The target was a CARD domain-containing protein from Cyprinidae.

Target sequence: FNLYPGHEFFIKYVVHPGAEFVEKHRTELIRRVSLVEPIADDMKPLIGDEKYQTILNSETPQDKMRKLLNFLTTTKLKDKLYQSLLKNERFLAEELEYSE

Starting binder sequence: QSEHEIALEIFIKELEEEIKGTKKIMEALKDKNDPQSKSKYKAAHKSLIRTQRDLKITKQDLKEAKAKQ

Modelled complex:
């Protein structure tokens, strides 16, 4: 590898474990995240105000999380959600990671 | 220029950098014949296709965000 060290660049540009977590645990995230508003707040700049208000106007946490997940059209958005989950739902995220 | 537009412009730059980096990884691996290098090449190619798709989506999102502002 003349220009890059290999493993560290491979991790940086190819591996997306946050997005993989979100895709794998979609149903459990919808079922078990009870306070969606702090997560939606983190995501607001990335998804925009219209989608943010759509999430907030939903009546149940399940509907809020479902709508938030449906708005994540790219891998990078899913990686950002994972970082917000680690911040706001650390114990749930850790439990799901070890449930395999 | 809205906060949303700024965030999307940052994403586009990051995705373009990711495409460049992934292409360099593929170039470094294309002539290697060991199973680990071939597996990494395939993973990088799949990531490249996904990242190019994500870039198109994000550029469209920026276009739509600018049209609303």
């Amino acid at each position: 590898f003349n220009l890059y060290p290999g493993h560290e660049f491979f991790i940086k540009y190819v591996v997306h474990p946050g997005a993989e977590f979100v895709e794998k645990h979609r149903t459990e995230l919808i079922r078990r995240v009870s306070l969606v508003e702090p997560i939606a707040d983190d995501m607001k700049p990335l998804i925009g105000d219209e989608k943010y208000q759509t999430i907030l106007n939903s009546e149940t946490p399940q509907d809020k999380m479902r709508k938030l997940l449906n708005f994540l059209t790219t891998t990078k958005l899913k990686d950002k959600l994972y970082q917000s989950l680690l911040k706001n739902e650390r114990f749930l995220a850790e439990e799901l990671e070890y449930s395999e | 220029q809205s906060e949303h537009e700024i965030a999307l412009e940052i994403f586009i730059k990051e995705l373009e950098e990711e495409i460049k980096g992934t292409k360099k990884i593929m170039e470094a691996l294309k002539d290697k014949n060991d199973p680990q290098s071939k597996s990494k090449y395939k993973a990088a190619h799949k990531s490249l296709i996904r990242t190019q798709r994500d870039l198109k989506i994000t550029k469209q999102d920026l276009k739509e965000a600018k049209a609303k502002q």

The structures and binding outcomes described here are all computed predictions, with no experimental measurement behind them.

The first variant, K40M, left predicted binding unchanged. Lys40, on the binder's second helix, had rested against target Phe10, and methionine did the same. Both offer an aromatic ring a long nonpolar stretch, so the lysine's charge was probably contributing little. The starting design remained the running best.

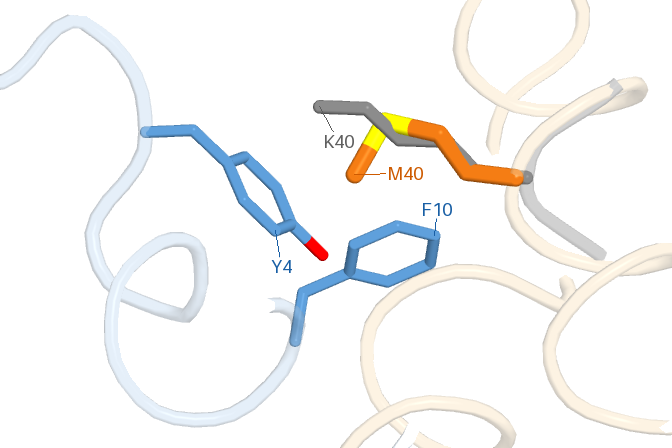
K40M beside target Tyr4 and Phe10, with the old side chain in gray, the new one in orange and target residues in blue. These views use one predicted model apiece and draw its polar contacts as dashes; the text goes by what most predictions agree on, which may be fewer bonds.

L29I made no appreciable difference in silico. Leu29, on the binder's first helix, had no consistent contact with the target, and isoleucine only grazed target Tyr4. The swap was not kept.

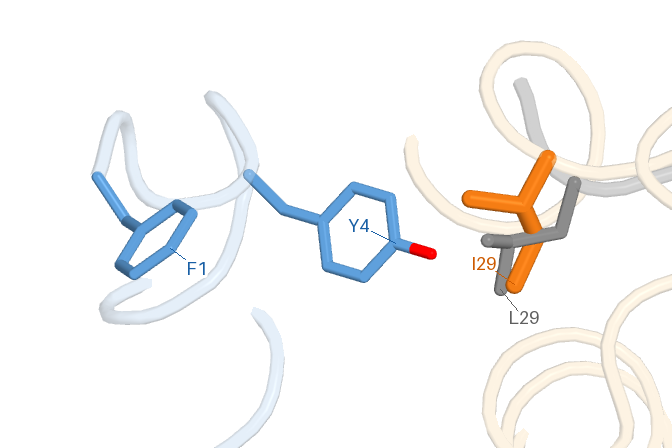
L29I with target Phe1 and Tyr4.

L15I+K40R+S47N+R53M was predicted to strengthen binding and became the running best. On the second helix, Asn47 kept serine's hydrogen bond to the backbone of target Tyr13 and its contact with Val14, while the longer amide added a hydrogen bond to target His16. Binder Ile15 and Arg40 still lay against target Lys76 and Phe10, respectively, and Met53 gave up a faint contact with target Thr73.

Elsewhere, the salt bridge to target Lys76 passed from binder Glu14 to Glu18, binder Thr22 bonded to the Tyr13 backbone, and binder Lys24 met target Phe9. The richer polar network may have helped, but no single swap could be credited.

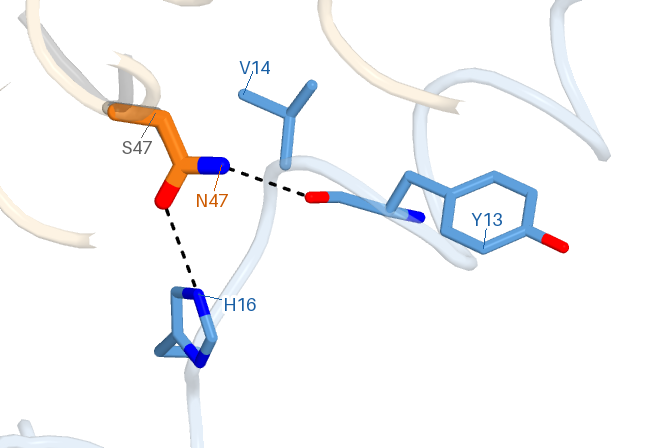
S47N with target Tyr13, Val14 and His16.

With Q36T, predicted binding stayed level. Neither glutamine nor threonine at this second-helix position engaged the target steadily, and the running best kept Gln36.

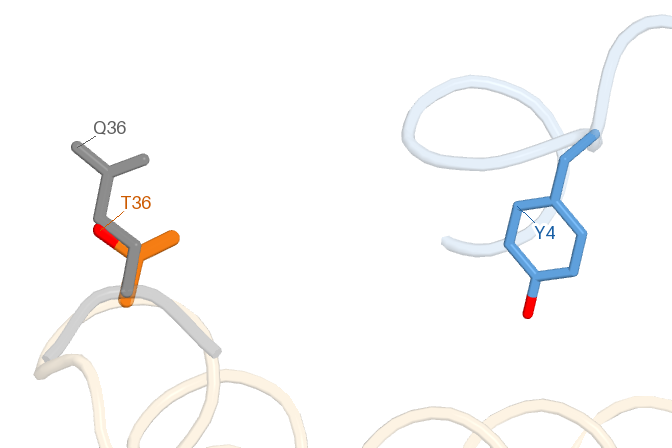
Q36T shown with target Tyr4.

I25V+R50K came out even with the running best in the prediction and was set aside. On the first helix, the smaller Val25 still met target Phe9 and Phe10 and added Val14. On the second, Lys50 hydrogen-bonded to target Thr75, which arginine had only brushed, while binder Thr22 lost its bond to the target backbone. Gains and losses may have cancelled.

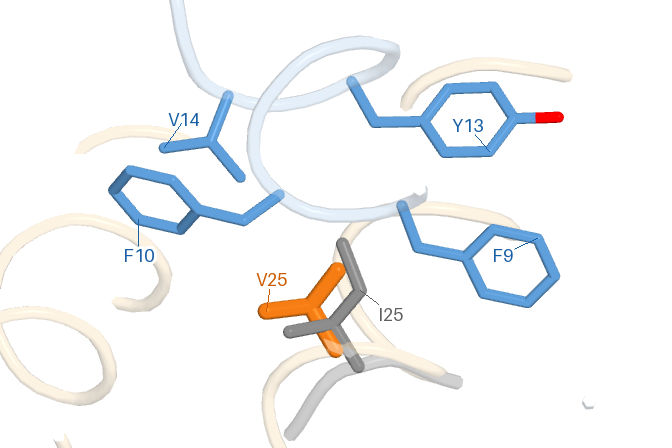
I25V with target Phe9, Phe10, Tyr13 and Val14.

R40Y+D61Q was predicted neither to boost nor to diminish binding. Binder Tyr40 reached target Tyr4 as well as Phe10, and Gln61, farther along the second helix, turned a glancing contact with target Thr73 into a hydrogen bond. Binder Lys24 came off target Phe9. Neither swap was carried forward.

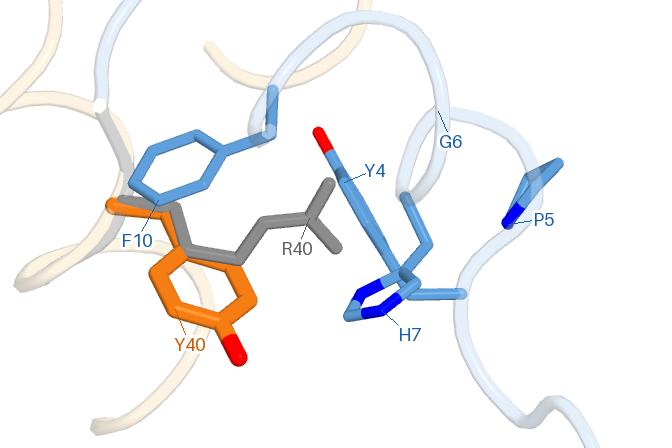
R40Y with target Tyr4, Pro5, Gly6, His7 and Phe10.

A7I+L8F+K24R+A44Q underperformed in silico and was dropped. Binder Ile7 extended its contact from target Pro45 to Leu46, but Phe8 and Gln44 only skimmed the target, and Arg24 lost lysine's contact with target Phe9. The binder also shifted: although it picked up contacts at Glu14 and Arg40, its His4 left target Leu46 and Gly48, and its Phe11 left Leu77. Added bulk may have unseated the first helix, though the swaps could not be separated.

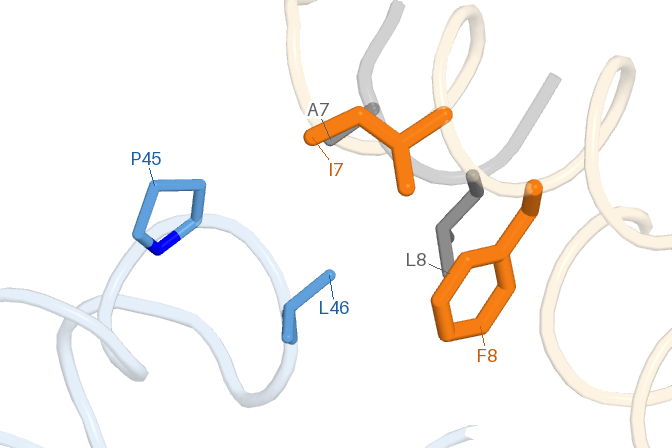
A7I+L8F with target Pro45 and Leu46.

Predicted binding was unchanged by E14A+K32Y, and the running best stood. On the first helix, Ala14 traded glutamate's salt bridge with target Lys80 for a nonpolar contact with Lys76, while Tyr32, in the binder's loop, just reached target Pro5. Binder Ala7 gained target Leu46, and binder Arg50 bonded to target His16. The Lys80 bridge appeared dispensable, or at least replaceable.

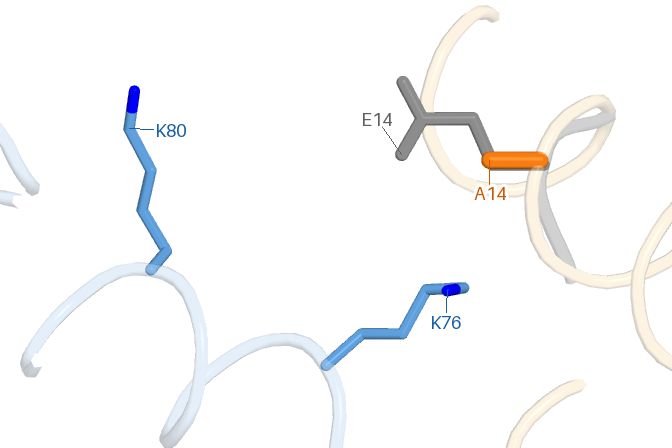
E14A with target Lys76 and Lys80.

R40M+R50Q came out ahead in the prediction, and both swaps entered the running best. Binder Met40 held the contact with target Phe10, and Gln50 settled against target Thr75, where arginine had made only marginal contact. Nearby, binder Thr51 and Asp54 closed on target Lys76, Thr51 with a hydrogen bond. Removing positive charge may have eased the second helix's approach to that lysine. Methionine had been neutral against lysine at position 40, which hinted at a role for Gln50 without isolating it.

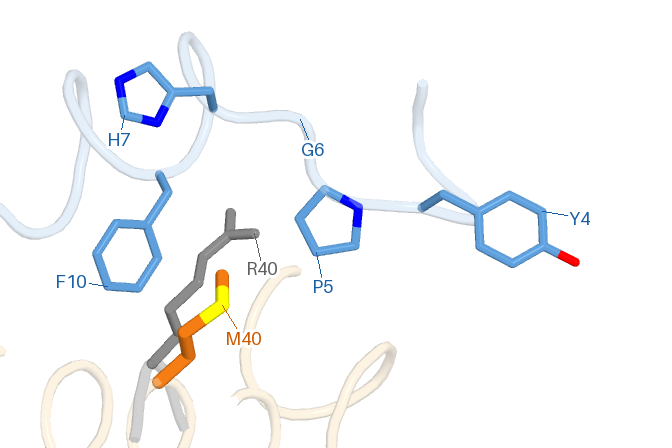
R40M with target Tyr4, Pro5, Gly6, His7 and Phe10.

F11W was predicted to weaken binding sharply and was rejected. Phe11, on the first helix, had nestled among target Leu46, Lys76, Leu77 and Lys80, where leucines and lysine stems offer a nonpolar seat. Tryptophan no longer reached Leu77, binder Glu14 lost its bridge to Lys80, and binder Thr51 let go of Lys76. The indole was probably too large to sit as the phenyl ring had.

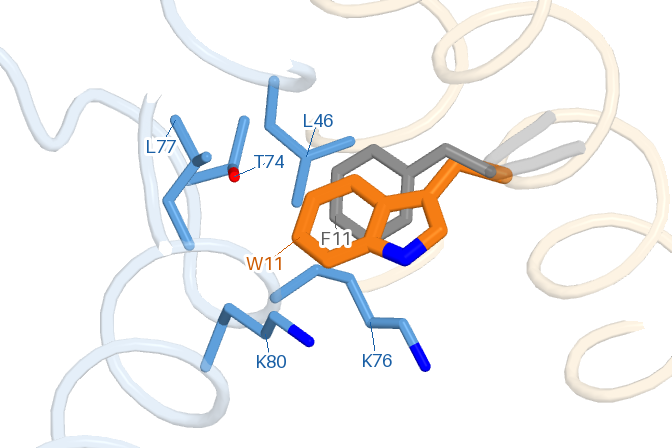
F11W with target Leu46, Thr74, Lys76, Leu77 and Lys80.

K32D performed on a par with the running best in silico and was not adopted. Reversing the charge in the binder's loop removed only a fleeting contact with target Tyr4, consistent with a peripheral position.

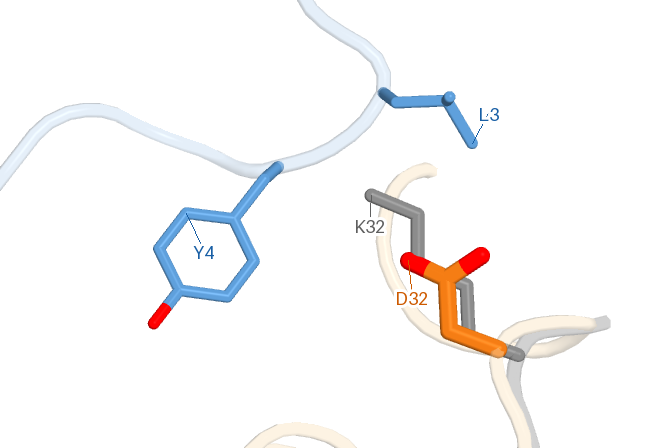
K32D with target Leu3 and Tyr4.

With D54H, predicted binding was greatly reduced. Asp54, on the second helix, had lain along target Thr74, Thr75 and Lys76, hydrogen-bonding to the Thr75 backbone and forming a salt bridge with Lys76. Histidine still touched the threonines but made neither polar interaction, and binder Thr51 also lost Lys76. A compact carboxylate apparently suited this spot much better than a largely neutral ring, and Asp54 stayed.

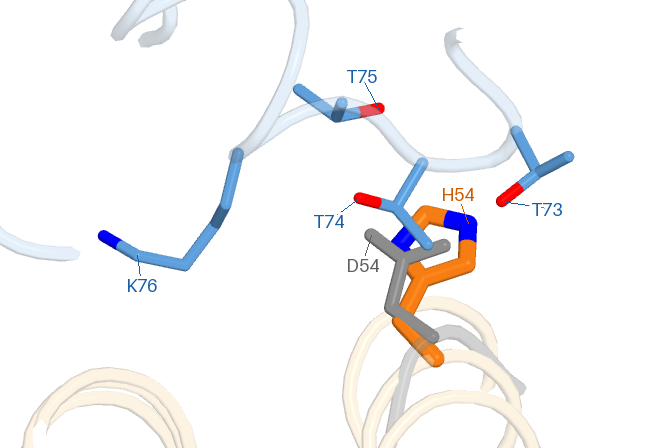
D54H with target Thr73, Thr74, Thr75 and Lys76.

I15D outperformed the running best in silico and replaced it. Isoleucine, on the first helix, had simply leaned on target Lys76; aspartate kept that contact and added a salt bridge. Binder Glu14 moved from target Lys80 to Lys76, and binder Asp54 gained a hydrogen bond to target Thr75, while binder Ala7 and Thr22 lost their links to target Pro45 and Tyr13. The gain belonged to this lone swap, most plausibly because it answered the lysine's charge.

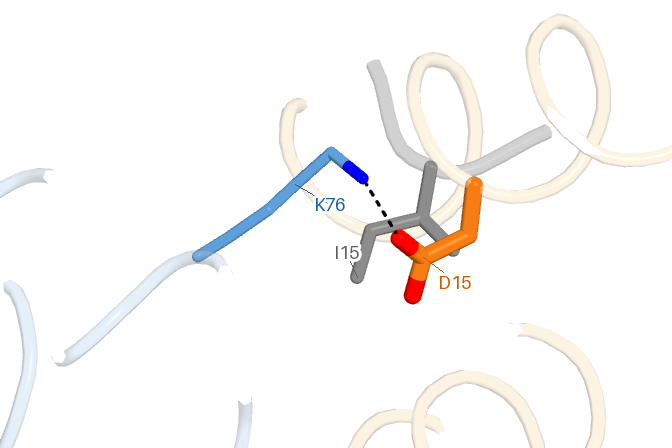
I15D with target Lys76.

E18R+A44L came out far behind in the prediction and was discarded. Glu18, on the first helix, had touched target Tyr13, hydrogen-bonded to His16 and formed a salt bridge with Lys76. Arginine stayed on Tyr13 and bonded to its backbone but lost the other partners. Binder Leu44 gained target Phe9 and Val14, and binder Glu14 took up a bridge to Lys76, yet binder Phe11 slipped off target Leu77. A positive charge near Lys76 was a likely cause, although the leucine could have contributed.

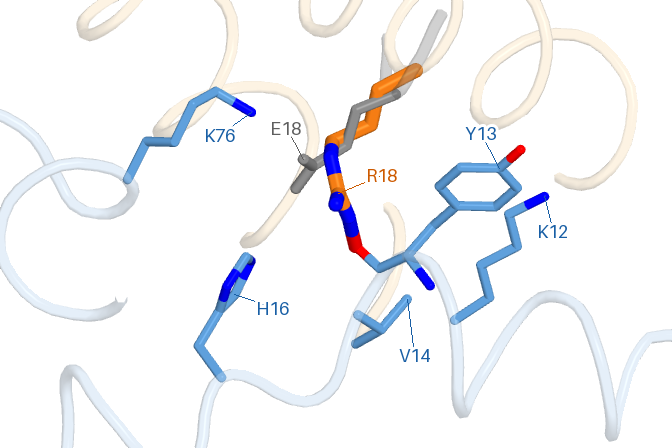
E18R with target Lys12, Tyr13, Val14, His16 and Lys76.

H4F+E14G+D15L+A44F was predicted to diminish binding severely, and none of it was kept. Near the binder's N-terminus, Phe4 could not make histidine's hydrogen bond to the backbone of target Pro45. Binder Gly14 lost contact with target Lys76, and Leu15 forfeited the salt bridge to it; glycine also tends to destabilize helices. Binder Phe44 spread over target Phe9, Phe10 and Val14, but binder Glu3 and Phe11 both shed contacts. The new hydrophobic surface seemingly could not pay for a loosened first helix.

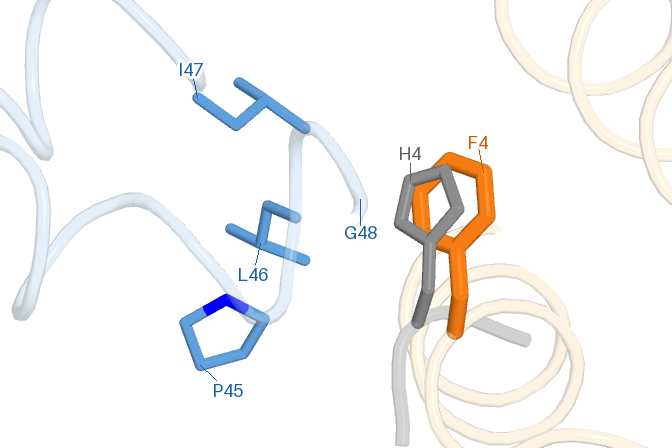
H4F with target Pro45, Leu46, Ile47 and Gly48.

M40Y left predicted binding where it was, so the running best retained Met40. Tyrosine kept target Phe10 and exchanged Tyr4 for Phe1. Every side chain tried here reached Phe10, which probably explained the position's tolerance.

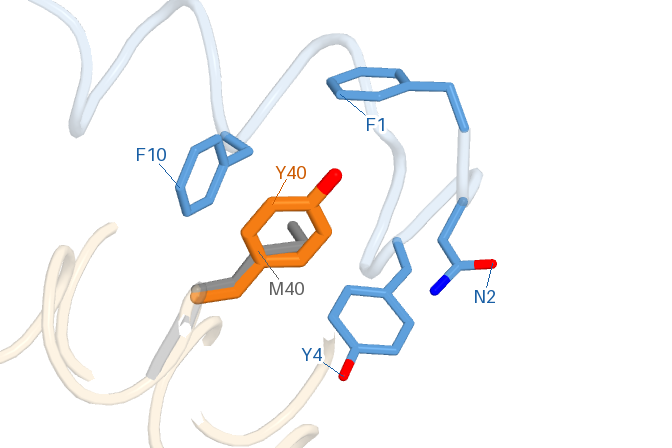
M40Y with target Phe1, Asn2, Tyr4 and Phe10.

For E18V+A43L, predicted binding was reduced, and the running best stood. Binder Val18 still touched target Tyr13 but had no polar group for His16 or Lys76. Leu43, on the second helix, added target Val14 to alanine's contact with Phe10. As in the Arg18 variant, binder Glu14 bridged to Lys76 while binder Phe11 left target Leu77. The repetition suggested that losing Glu18 mattered, though neither variant changed it alone.

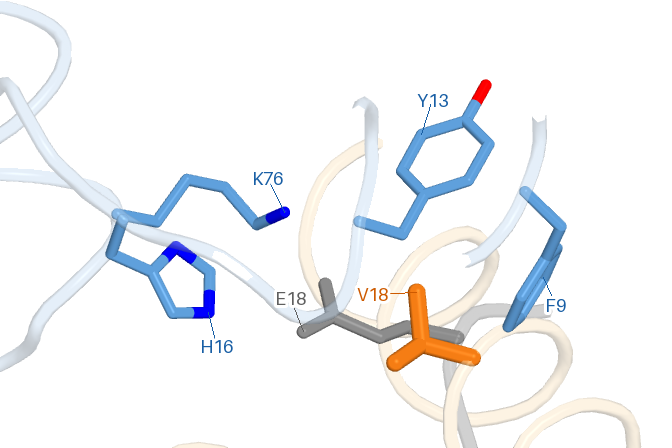
E18V with target Phe9, Tyr13, His16 and Lys76.

L8G+E18V+D54F+I57Y underperformed by a wide margin in silico and was dropped. The binder could not be placed reliably on the target, so there were no new contacts to interpret. It had given up the polar groups of Glu18 and Asp54, gained a helical glycine, and put a large ring where Ile57 had met target Thr74. Any of these might have hurt.

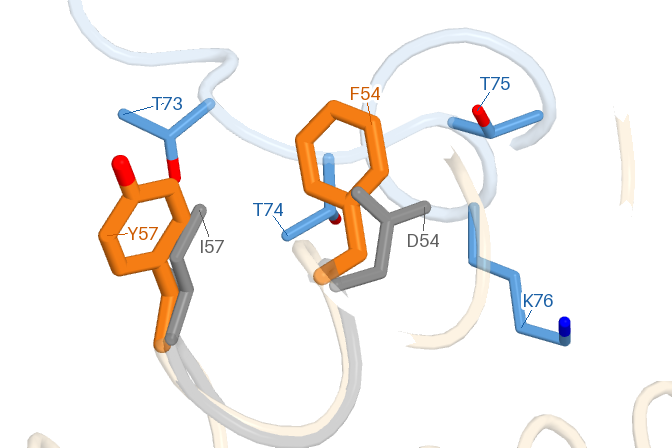
D54F+I57Y, laid onto the earlier design's pose, with target Thr73, Thr74, Thr75 and Lys76.

F11I+K68I came out level in the prediction and was not carried forward. Binder Ile11 kept target Leu46 and Lys76 but not Leu77 or Lys80, and Ile68, at the end of the second helix, lost the salt bridge to target Glu50. Binder Ala7 regained target Pro45, but the contacts did not fully explain why the losses cost so little. Since isoleucine also missed Leu77, tryptophan's penalty more likely reflected bulk than that contact alone.

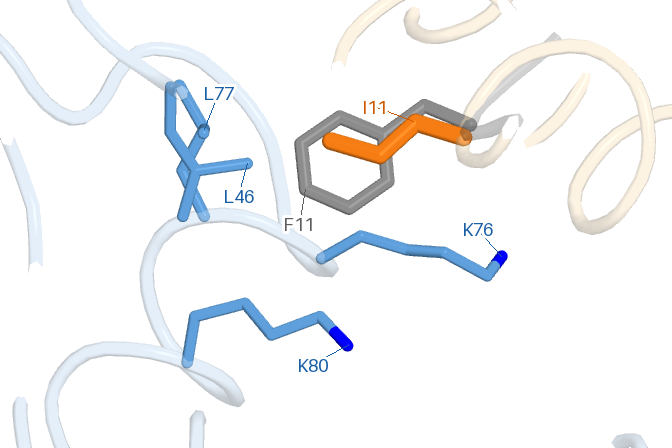
F11I with target Leu46, Lys76, Leu77 and Lys80.

The best design overall was therefore the one reached with I15D. It differed from the start by L15D+K40M+S47N+R50Q+R53M, far outperformed it in silico, and had a confidently modelled interface.

Final binder sequence: QSEHEIALEIFIKEDEEEIKGTKKIMEALKDKNDPQSKSMYKAAHKNLIQTQMDLKITKQDLKEAKAKQ

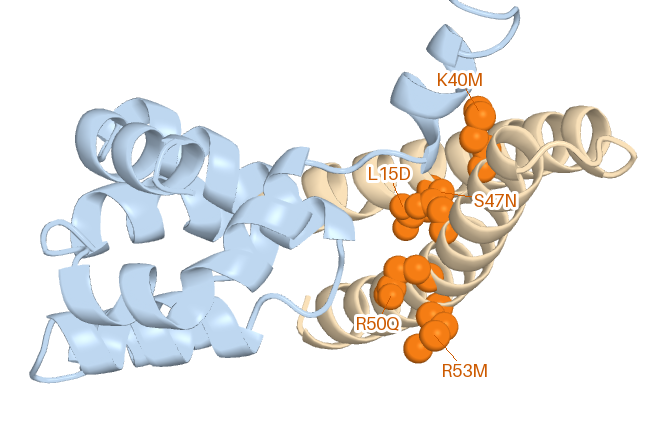
The final complex, with the target in pale blue, the binder in pale orange and side chains that differ from the start as orange spheres.

Above all, the predictions favored acidic side chains around target Lys76 and the threonines before it. In the final design, binder Asp15 and Glu18 paired with the lysine, Glu18 also bonded to target His16, and binder Asp54 bonded to target Thr75. Single swaps supported Asp15 and Asp54, whereas the case for Glu18 rested on combined ones. Neutral amides at binder positions 47 and 50 also belonged to favored combinations, with Asn47 linking target Tyr13 and His16.

Around this polar center, the predictions favored a moderately sized hydrophobe, phenylalanine or isoleucine, at binder position 11 against target Leu46 and Lys76. Binder Ile25, Met40 and Ala43 covered the aromatic patch around target Phe10, with considerable freedom at position 40, and binder His4 held the backbone of target Pro45, though it was never tested alone. Binder positions 29, 32 and 36 were indifferent to the swaps tried, and the Lys68 salt bridge appeared expendable. What the predictions argued against was tryptophan at position 11 and the replacement of the acids at 15, 18 or 54 with basic, aromatic or aliphatic residues, even when accompanied by extra hydrophobic contact elsewhere.